Substitutions in an antibody Fv designed against HPr

The target is the phosphocarrier protein HPr.

Target sequence: MYEIKDPLGLHARPSSVIFMEARKYSCSIEAQWESDKADCKSLLAIMGLGAKRGSIIRFRFDGEDEDAAVTGLRTVLEEM

Starting Fv, each chain numbered sequentially: VH: QVQLVQSGAEVKKPGESVKVSCKASGYTFTKYDMHWVRQAPGQGLEWMGWILTLVGYAQYNEKFKGRVTITADKSTSTAYMELSSLRSEDTAVYYCARERYMDLYWGQGTTVTVSS VL: DIQMTQSPSSLSASVGDRVTITCKASQNIDDLLAWYQQKPGKAPKLLISSADILQSGVPSRFSGSGSGTDFTLTISSLQPEDFATYFCQQLFGLPFTFGQGTKVEIK

The predicted pose of the binder on its target:
């Protein structure tokens, strides 16, 4: 399990970037903002977090390809 | 200028293997994933698999049941697709296509002919 | 697998005609659909990504619409260079399947 902090707001575009990357991996990928959690393999769930610019988002990865998923997701988040 | 240059046409016999290369230039290789797609004569397009070039993780269409292997060499910016145990129905044009956020750019295609 | 069904499989049209091609997904794919143009002996060319985003260098007579399961490619005024085969592809779930194609022919 790995946690990535991202202070970006989750509008449609940032949520699409997270979703598009997460869908590549078989492991579970969960985003958390405050007390709310979202399956990163659901665009609507990510957008439903309602995170604003400056929010710190934590990601949890669990599965066989979790190390690849952490690397991939971290890279796309850093490029945003 | 983005380029995807694939290896030349191949003629194979049933039971053999073929390995097609796709050399990328004009962009950062590891920022784009590489798809492999084939098209039999007069037929539509069939997705074979892809490789996440940054992490070297490949995923395949289950239809090919372990006959396909997709790899990438970051140092040469080249992706490879190897199809083993060839059959006559594997006769097709094989394409590589790079993709980021649904922005796809296709190679020129490689004709593979499987005949006895 | 997510099935992509295109309609029609072929059509005949004249220069200047409005052409509409549909693509139906067997399940929700959000807007993760691409449209391609393919001419004989050539690789496919991306026209539209994410159901409705026109690609750079693609003429504005091409447009896409739809989300969920029903998608449409429209050519508002067909030109001689538009006679080709058009494919849709979903990029929502593996394997990333294509429609069977729609051949647009000169009448």
């Amino acid at each position: 399990m790995y946690e990535i902090k991202d202070p970006l707001g989750l509008h449609a575009r940032p949520s699409s970037v997270i979703f598009m990357e997460a869908r590549k991996y078989s492991c579970s990928i969960e985003a958390q903002w405050e007390s709310d959690k979202a399956d990163c393999k659901s665009l609507l769930a990510i957008m439903g977090l309602g995170a604003k610019r400056g929010s710190i988002i934590r990601f949890r990865f669990d599965g066989e390809d979790e190390d690849a998923a952490v690397t991939g997701l971290r890279t796309v988040l850093e490029e945003m | 200028q983005v380029q995807l240059v694939q290896s030349g046409a191949e003629v194979k016999k049933p039971g053999e293997s073929v390995k097609v290369s796709c050399k990328a230039s004009g962009y950062t290789f590891t920022k784009y994933d590489m798809h492999w797609v084939r098209q039999a004569p007069g037929q539509g397009l069939e997705w074979m698999g892809w490789i996440l070039t940054l992490v070297g993780y490949a995923q395949y269409n289950e239809k090919f049941k372990g006959r396909v292997t997709i790899t990438a060499d970051k140092s040469t910016s080249t992706a490879y697709m190897e199809l083993s145990s060839l059959r006559s129905e594997d006769t097709a044009v094989y394409y590589c296509a790079r993709e980021r956020y649904m922005d796809l750019y296709w190679g020129q295609g490689t004709t593979v002919t499987v005949s006895s | 697998d997510i099935q992509m069904t295109q309609s029609p499989s072929s059509l005949s049209a004249s220069v200047g005609d409005r052409v509409t091609i549909t693509c139906k997904a067997s399940q929700n794919i959000d807007d993760l659909l691409a449209w391609y143009q393919q001419k004989p002996g050539k690789a496919p060319k991306l026209l539209i990504s994410s159901a409705d985003i026109l690609q750079s260098g693609v003429p504005s007579r091409f447009s896409g619409s739809g989300s969920g399961t029903d998608f449409t490619l429209t050519i508002s005024s067909l030109q001689p260079e538009d006679f080709a085969t058009y494919f849709c592809q979903q990029l929502f779930g593996l394997p990333f399947t294509f429609g069977q194609g729609t051949k647009v022919e000169i009448k």

Every structure and outcome described here is a computational prediction, not a measurement.

1. The first candidate makes the heavy-chain substitutions K31->M and L52->N. K31 grazes HPr E79, and L52 rests against HPr K24 and Y25. The modelled interface improves greatly, and this becomes the working design. M31 has no consistent partner, while N52 hydrogen-bonds to the backbone of HPr K24. The pose shifts: heavy-chain W50 moves from HPr K24 to R23, and heavy-chain D33 lies closer along K24. The new hydrogen bond may anchor this arrangement, although neither substitution is tested alone.

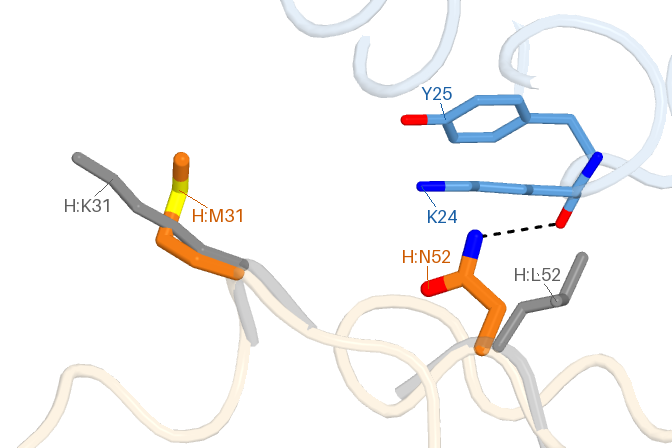
Heavy-chain L52->N and K31->M with HPr K24 and Y25, the old binder laid onto the new pose, showing old side chains in gray, new ones in orange and target residues in blue. Each close-up shows one of several predicted models, with close polar atoms joined by dashes; a bond that most other predictions lack is treated as absent in the text.

2. Heavy-chain L54->E, Y57->S and Y101->R come next. L54 only brushes HPr A68, Y57 covers HPr K24, Y25 and S26, and Y101 contacts HPr M20 and V76 while hydrogen-bonding to E21. The modelled interface deteriorates. E54 remains marginal, and S57 scarcely reaches HPr K24. R101 touches HPr V17 and forms a salt bridge with E79, and light-chain D52 pairs with HPr R13. The added charge pairs apparently fail to repay the lost tyrosine contacts.

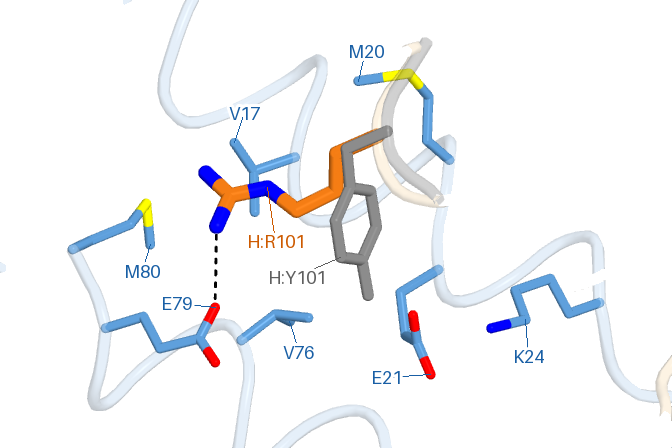
Heavy-chain Y101->R with HPr V17, M20, E21, V76 and E79.

3. This candidate combines heavy-chain Y101->L with light-chain D31->E and L32->F. Y101 contacts HPr M20, E21 and V76, D31 grazes HPr S16, and L32 sits against HPr F19 and M20. Here too the modelled interface deteriorates. L101 meets HPr V17 and V76, E31 stays peripheral, and F32 extends to HPr L43. The pose shifts, breaking the heavy-chain N52 hydrogen bond and bringing heavy-chain D33 near the like-charged HPr E21. The larger ring of F32 may force this movement, but its effect is not isolated.

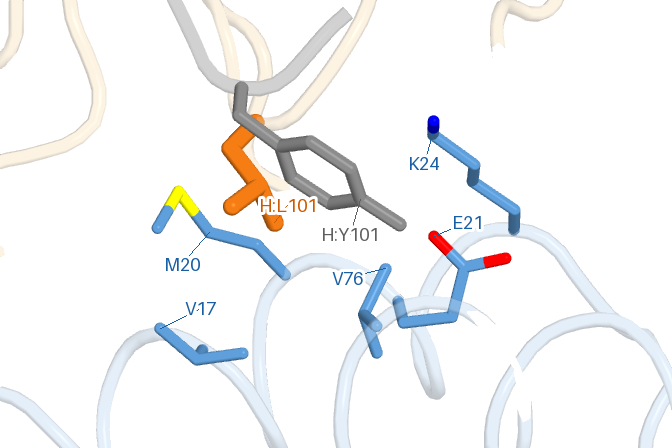
Heavy-chain Y101->L with HPr V17, M20, E21 and V76.

4. Heavy-chain D33->A and R100->N accompany light-chain L32->I. D33 and R100 form salt bridges with HPr K24 and E79, respectively, and L32 touches HPr F19 and M20. The modelled interface deteriorates sharply, and the Fv can no longer be placed reliably. Neutral alanine and asparagine cannot maintain the salt bridges, a plausible cause, though isoleucine's different branching could contribute.

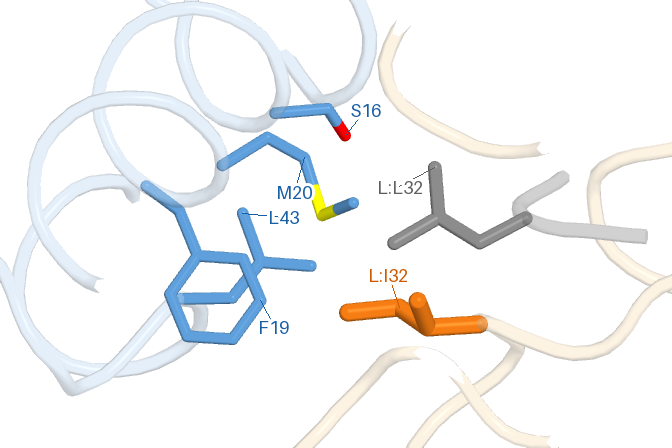
Light-chain L32->I with HPr S16, F19, M20 and L43.

5. The heavy chain receives D33->Y, R100->T and Y101->K, at the residues that pair with HPr K24 and E79 and the tyrosine beside HPr M20 and V76. A large deterioration of the modelled interface follows, with no dependable binding orientation. Both charge pairs are again removed, and lysine puts a charge against a largely nonpolar patch. Either change could be responsible.

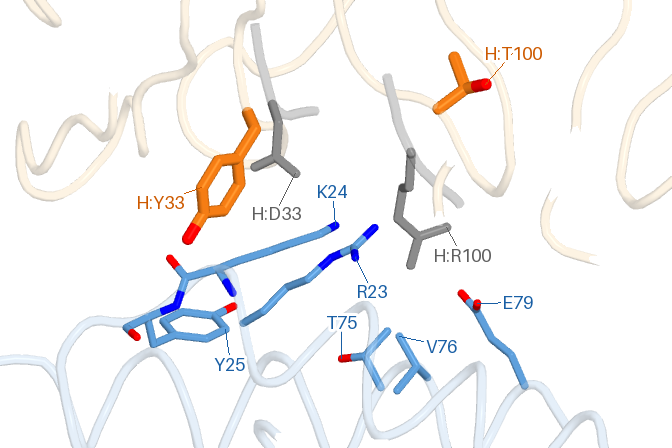
Heavy-chain D33->Y and R100->T, laid onto the earlier design's pose, with HPr K24, T75, V76 and E79.

6. Light-chain F92->Y and F96->L alter CDR-L3. F92 touches HPr L43 and hydrogen-bonds through its backbone to HPr R23, while F96 lies against R23. The modelled interface deteriorates markedly. Y92 contacts HPr F19 and R23, but L96 has no lasting contact. In the shifted pose, heavy-chain W50 leaves R23, N52 loses its hydrogen bond and D33 approaches HPr E21. Aromatic faces suit arginine, so the F96 ring may help hold the Fv in position.

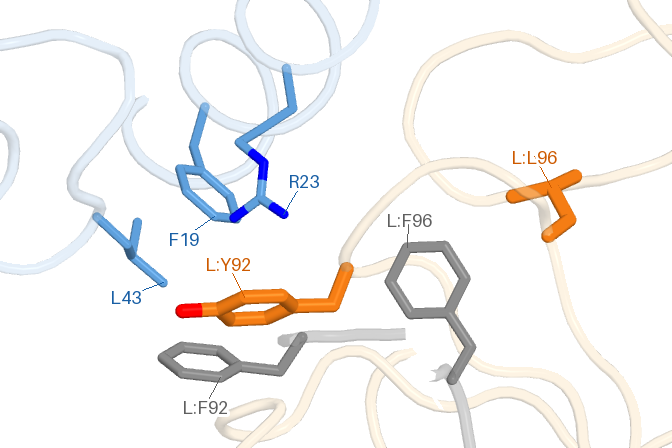
Light-chain F92->Y and F96->L with HPr F19, R23 and L43.

7. Heavy-chain Q59->E and R100->Y are joined by light-chain F92->T. Q59 grazes HPr R23, R100 pairs with HPr E79, and F92 engages HPr R23 and L43. The result is a severe deterioration of the modelled interface, leaving the pose uncertain. Losing the E79 salt bridge and shrinking a hydrophobic side chain may both matter, and any attraction between the new glutamate and R23 does not compensate.

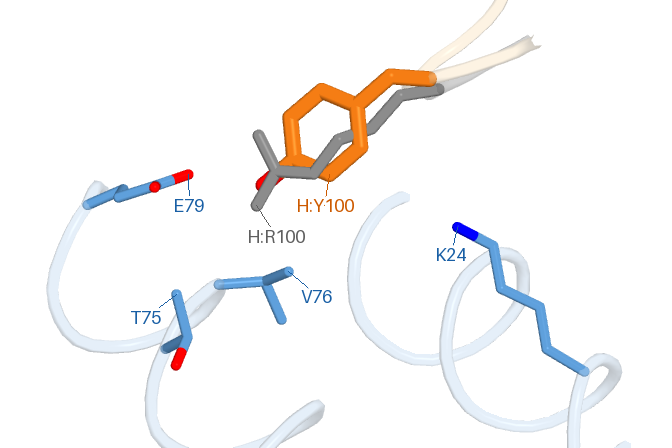
Heavy-chain R100->Y, laid onto the earlier design's pose, with HPr K24, T75, V76 and E79.

8. Heavy-chain M31->K and N52->L restore the starting residues, alongside heavy-chain Y101->F. M31 has no regular partner, N52 bonds to the HPr K24 backbone, and Y101 contacts HPr M20, E21 and V76. Relative to the working design, the modelled interface deteriorates. F101 touches HPr V17, M20 and V76 but cannot hydrogen-bond to E21. L52 again rests on HPr K24 and Y25, and heavy-chain W50 returns to K24. This reversal supports the idea that the first candidate's substitutions set the pose.

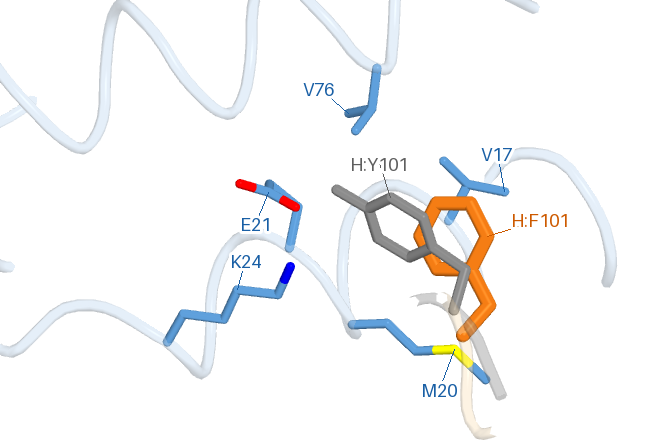
Heavy-chain Y101->F with HPr V17, M20, E21 and V76.

9. This candidate carries heavy-chain N52->S and V55->F with light-chain F96->Y. N52 bonds to the HPr K24 backbone, V55 sits against HPr Y25 and D65, and F96 meets HPr R23. The modelled interface deteriorates greatly, and no trustworthy pose emerges. Serine may be too short for the hydrogen bond, and either enlarged side chain may crowd its site, but there are no contacts to confirm this.

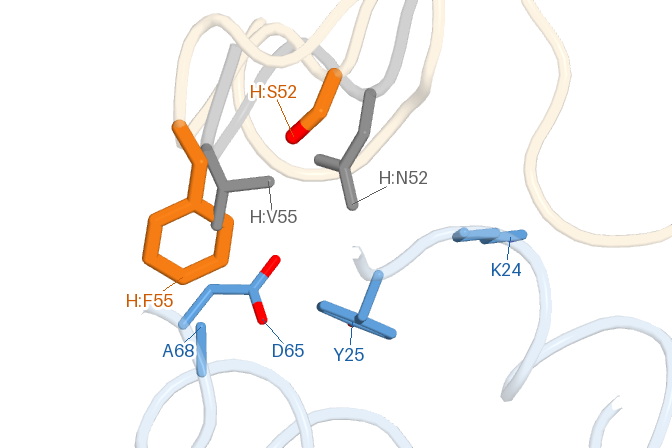
Heavy-chain V55->F and N52->S, laid onto the earlier design's pose, with HPr K24, Y25, D65 and A68.

10. Heavy-chain N52->L and V55->T are combined with light-chain F92->S. The outgoing residues contact, in order, the HPr K24 backbone, HPr Y25 and D65, and HPr R23 and L43. Deterioration of the modelled interface is large, and the binding orientation is unresolved. Leucine's side chain cannot hydrogen-bond, and serine offers little nonpolar surface. These seem likelier causes than threonine, which resembles valine in shape.

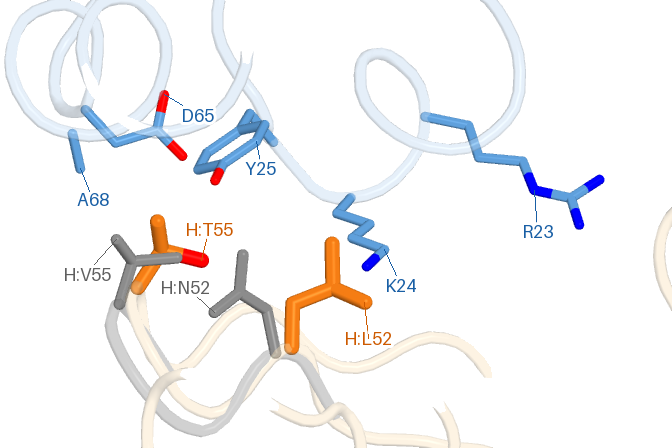
Heavy-chain V55->T and N52->L, laid onto the earlier design's pose, with HPr R23, K24, Y25 and D65.

11. Light-chain F92->V and F96->T replace the rings that touch HPr L43 and R23, respectively. The modelled interface deteriorates substantially. V92 contacts HPr F19 without the backbone hydrogen bond to R23, and T96 finds no stable partner. As in candidate 6, the pose shifts, heavy-chain W50 leaves R23, the N52 bond breaks and D33 nears HPr E21. Both candidates lose the ring at light-chain position 96, which suggests that it supports the pose.

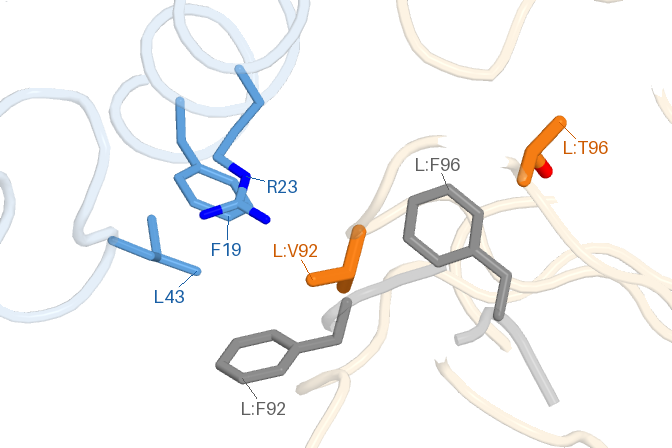
Light-chain F92->V and F96->T with HPr F19, R23 and L43.

12. Heavy-chain D33->Q and N52->T change the residues that bind the side chain and backbone of HPr K24. The modelled interface deteriorates steeply, with no credible placement of the Fv. Glutamine lacks the negative charge, and threonine is shorter than asparagine, so polarity alone appears insufficient around K24.

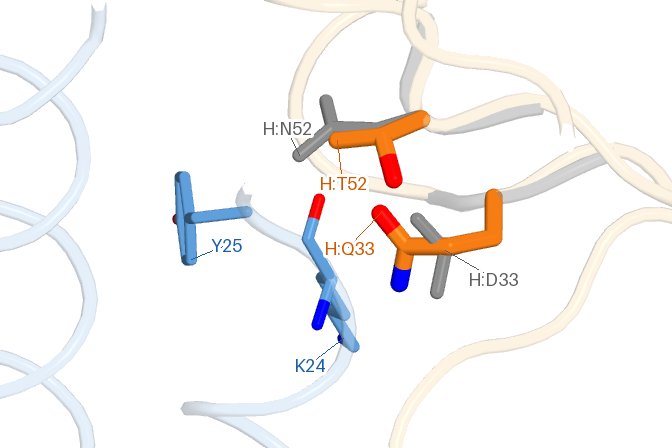
Heavy-chain N52->T and D33->Q, laid onto the earlier design's pose, with HPr K24 and Y25.

13. Heavy-chain Y57->G is paired with light-chain F92->S. Y57 spans HPr K24, Y25 and S26, and F92 engages HPr R23 and L43. Again the modelled interface deteriorates greatly, and the pose is indeterminate. Removing a large side chain from each chain probably leaves too little surface against the target.

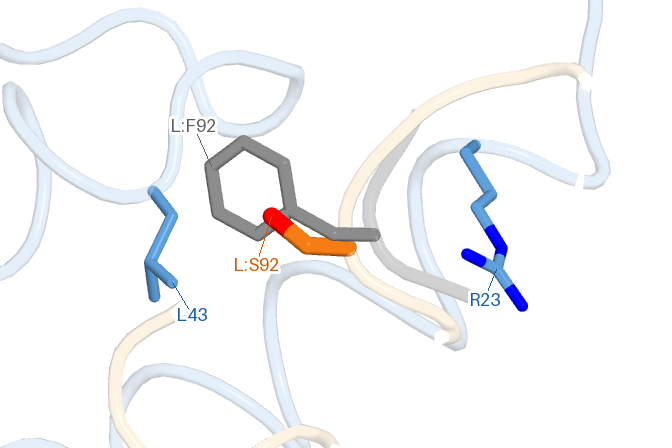
Light-chain F92->S with HPr R23 and L43.

14. The heavy chain takes N52->E and Y101->R, replacing the partner of the HPr K24 backbone and the ring beside HPr M20, E21 and V76. The modelled interface deteriorates sharply and yields no reliable pose. Glutamate, unlike asparagine, cannot donate a hydrogen bond from its charged side chain. Arginine may also suit the nonpolar patch poorly, consistent with candidate 2.

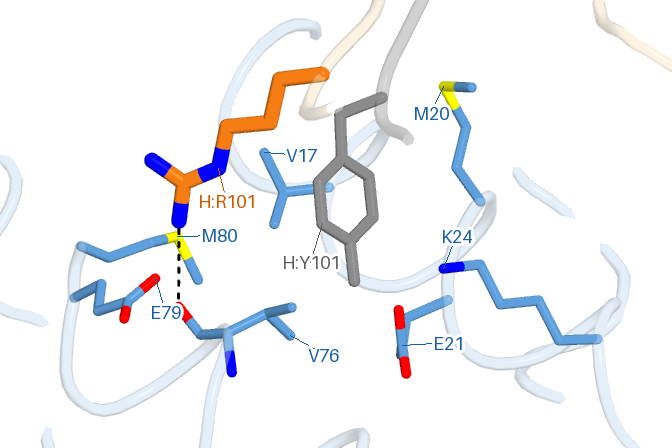
Heavy-chain Y101->R with HPr V17, M20, E21, V76 and E79.

15. Heavy-chain V55->T and Y101->L are combined with light-chain F92->I. V55 touches HPr Y25 and D65, Y101 contacts HPr M20, E21 and V76, and F92 engages HPr R23 and L43. The modelled interface improves greatly, and this becomes the working design. T55 keeps valine's contacts, and L101 retains M20 and V76 without the E21 hydrogen bond. I92 preserves the backbone bond to R23 and rests against HPr F19 instead of L43. Aliphatic side chains may fit these patches better while the anchors at K24 and R23 remain intact, but no single substitution can be credited. T55 and L101 also occur in candidates 10 and 3, respectively, so their value seems to depend on the accompanying changes.

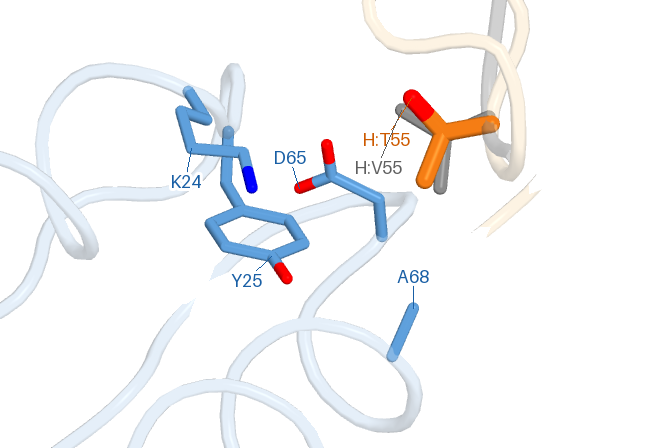
Heavy-chain V55->T with HPr K24, Y25, D65 and A68.

Candidate 15 is the best design overall, with a confidently modelled interface that is greatly improved over the start. It carries heavy-chain K31->M, L52->N, V55->T and Y101->L, and light-chain F92->I.

Final sequence: VH: QVQLVQSGAEVKKPGESVKVSCKASGYTFTMYDMHWVRQAPGQGLEWMGWINTLTGYAQYNEKFKGRVTITADKSTSTAYMELSSLRSEDTAVYYCARERLMDLYWGQGTTVTVSS VL: DIQMTQSPSSLSASVGDRVTITCKASQNIDDLLAWYQQKPGKAPKLLISSADILQSGVPSRFSGSGSGTDFTLTISSLQPEDFATYFCQQLIGLPFTFGQGTKVEIK

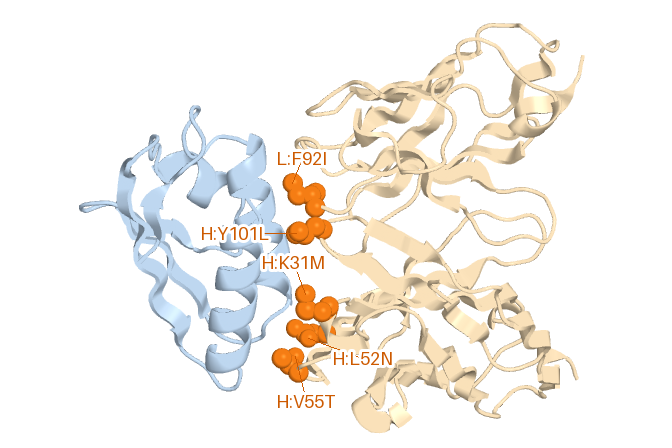
The whole final complex, with HPr in pale blue, the Fv in pale orange and side chains that differ from the start as orange spheres.

The predictions favor a binder centred on HPr R23 and K24. K24 is best served by a negative charge at heavy-chain position 33 and asparagine at 52 for its backbone, with heavy-chain Y57 covering K24 through S26. R23 favors aromatic neighbours, heavy-chain W50 and light-chain F96, together with hydrogen bonds from the backbone of light-chain positions 91 and 92. The hydrophobic surface of HPr F19, M20 and V76 suits medium-sized nonpolar side chains: heavy-chain L101 and M102, and light-chain L32 and I92. Compact threonine at heavy-chain position 55 fits beside HPr Y25 and D65. Salt bridges from heavy-chain R100 to HPr E79 and from light-chain D31 to HPr R13 complete the interface.

Although the substitutions are only tested in groups, the predictions argue against neutralizing heavy-chain D33 or R100, replacing N52, shrinking Y57 or placing a positive charge at position 101. In the light chain, they disfavor small polar residues at position 92 and loss of the ring at 96. Poses that bring heavy-chain D33 close to HPr E21 are also best avoided.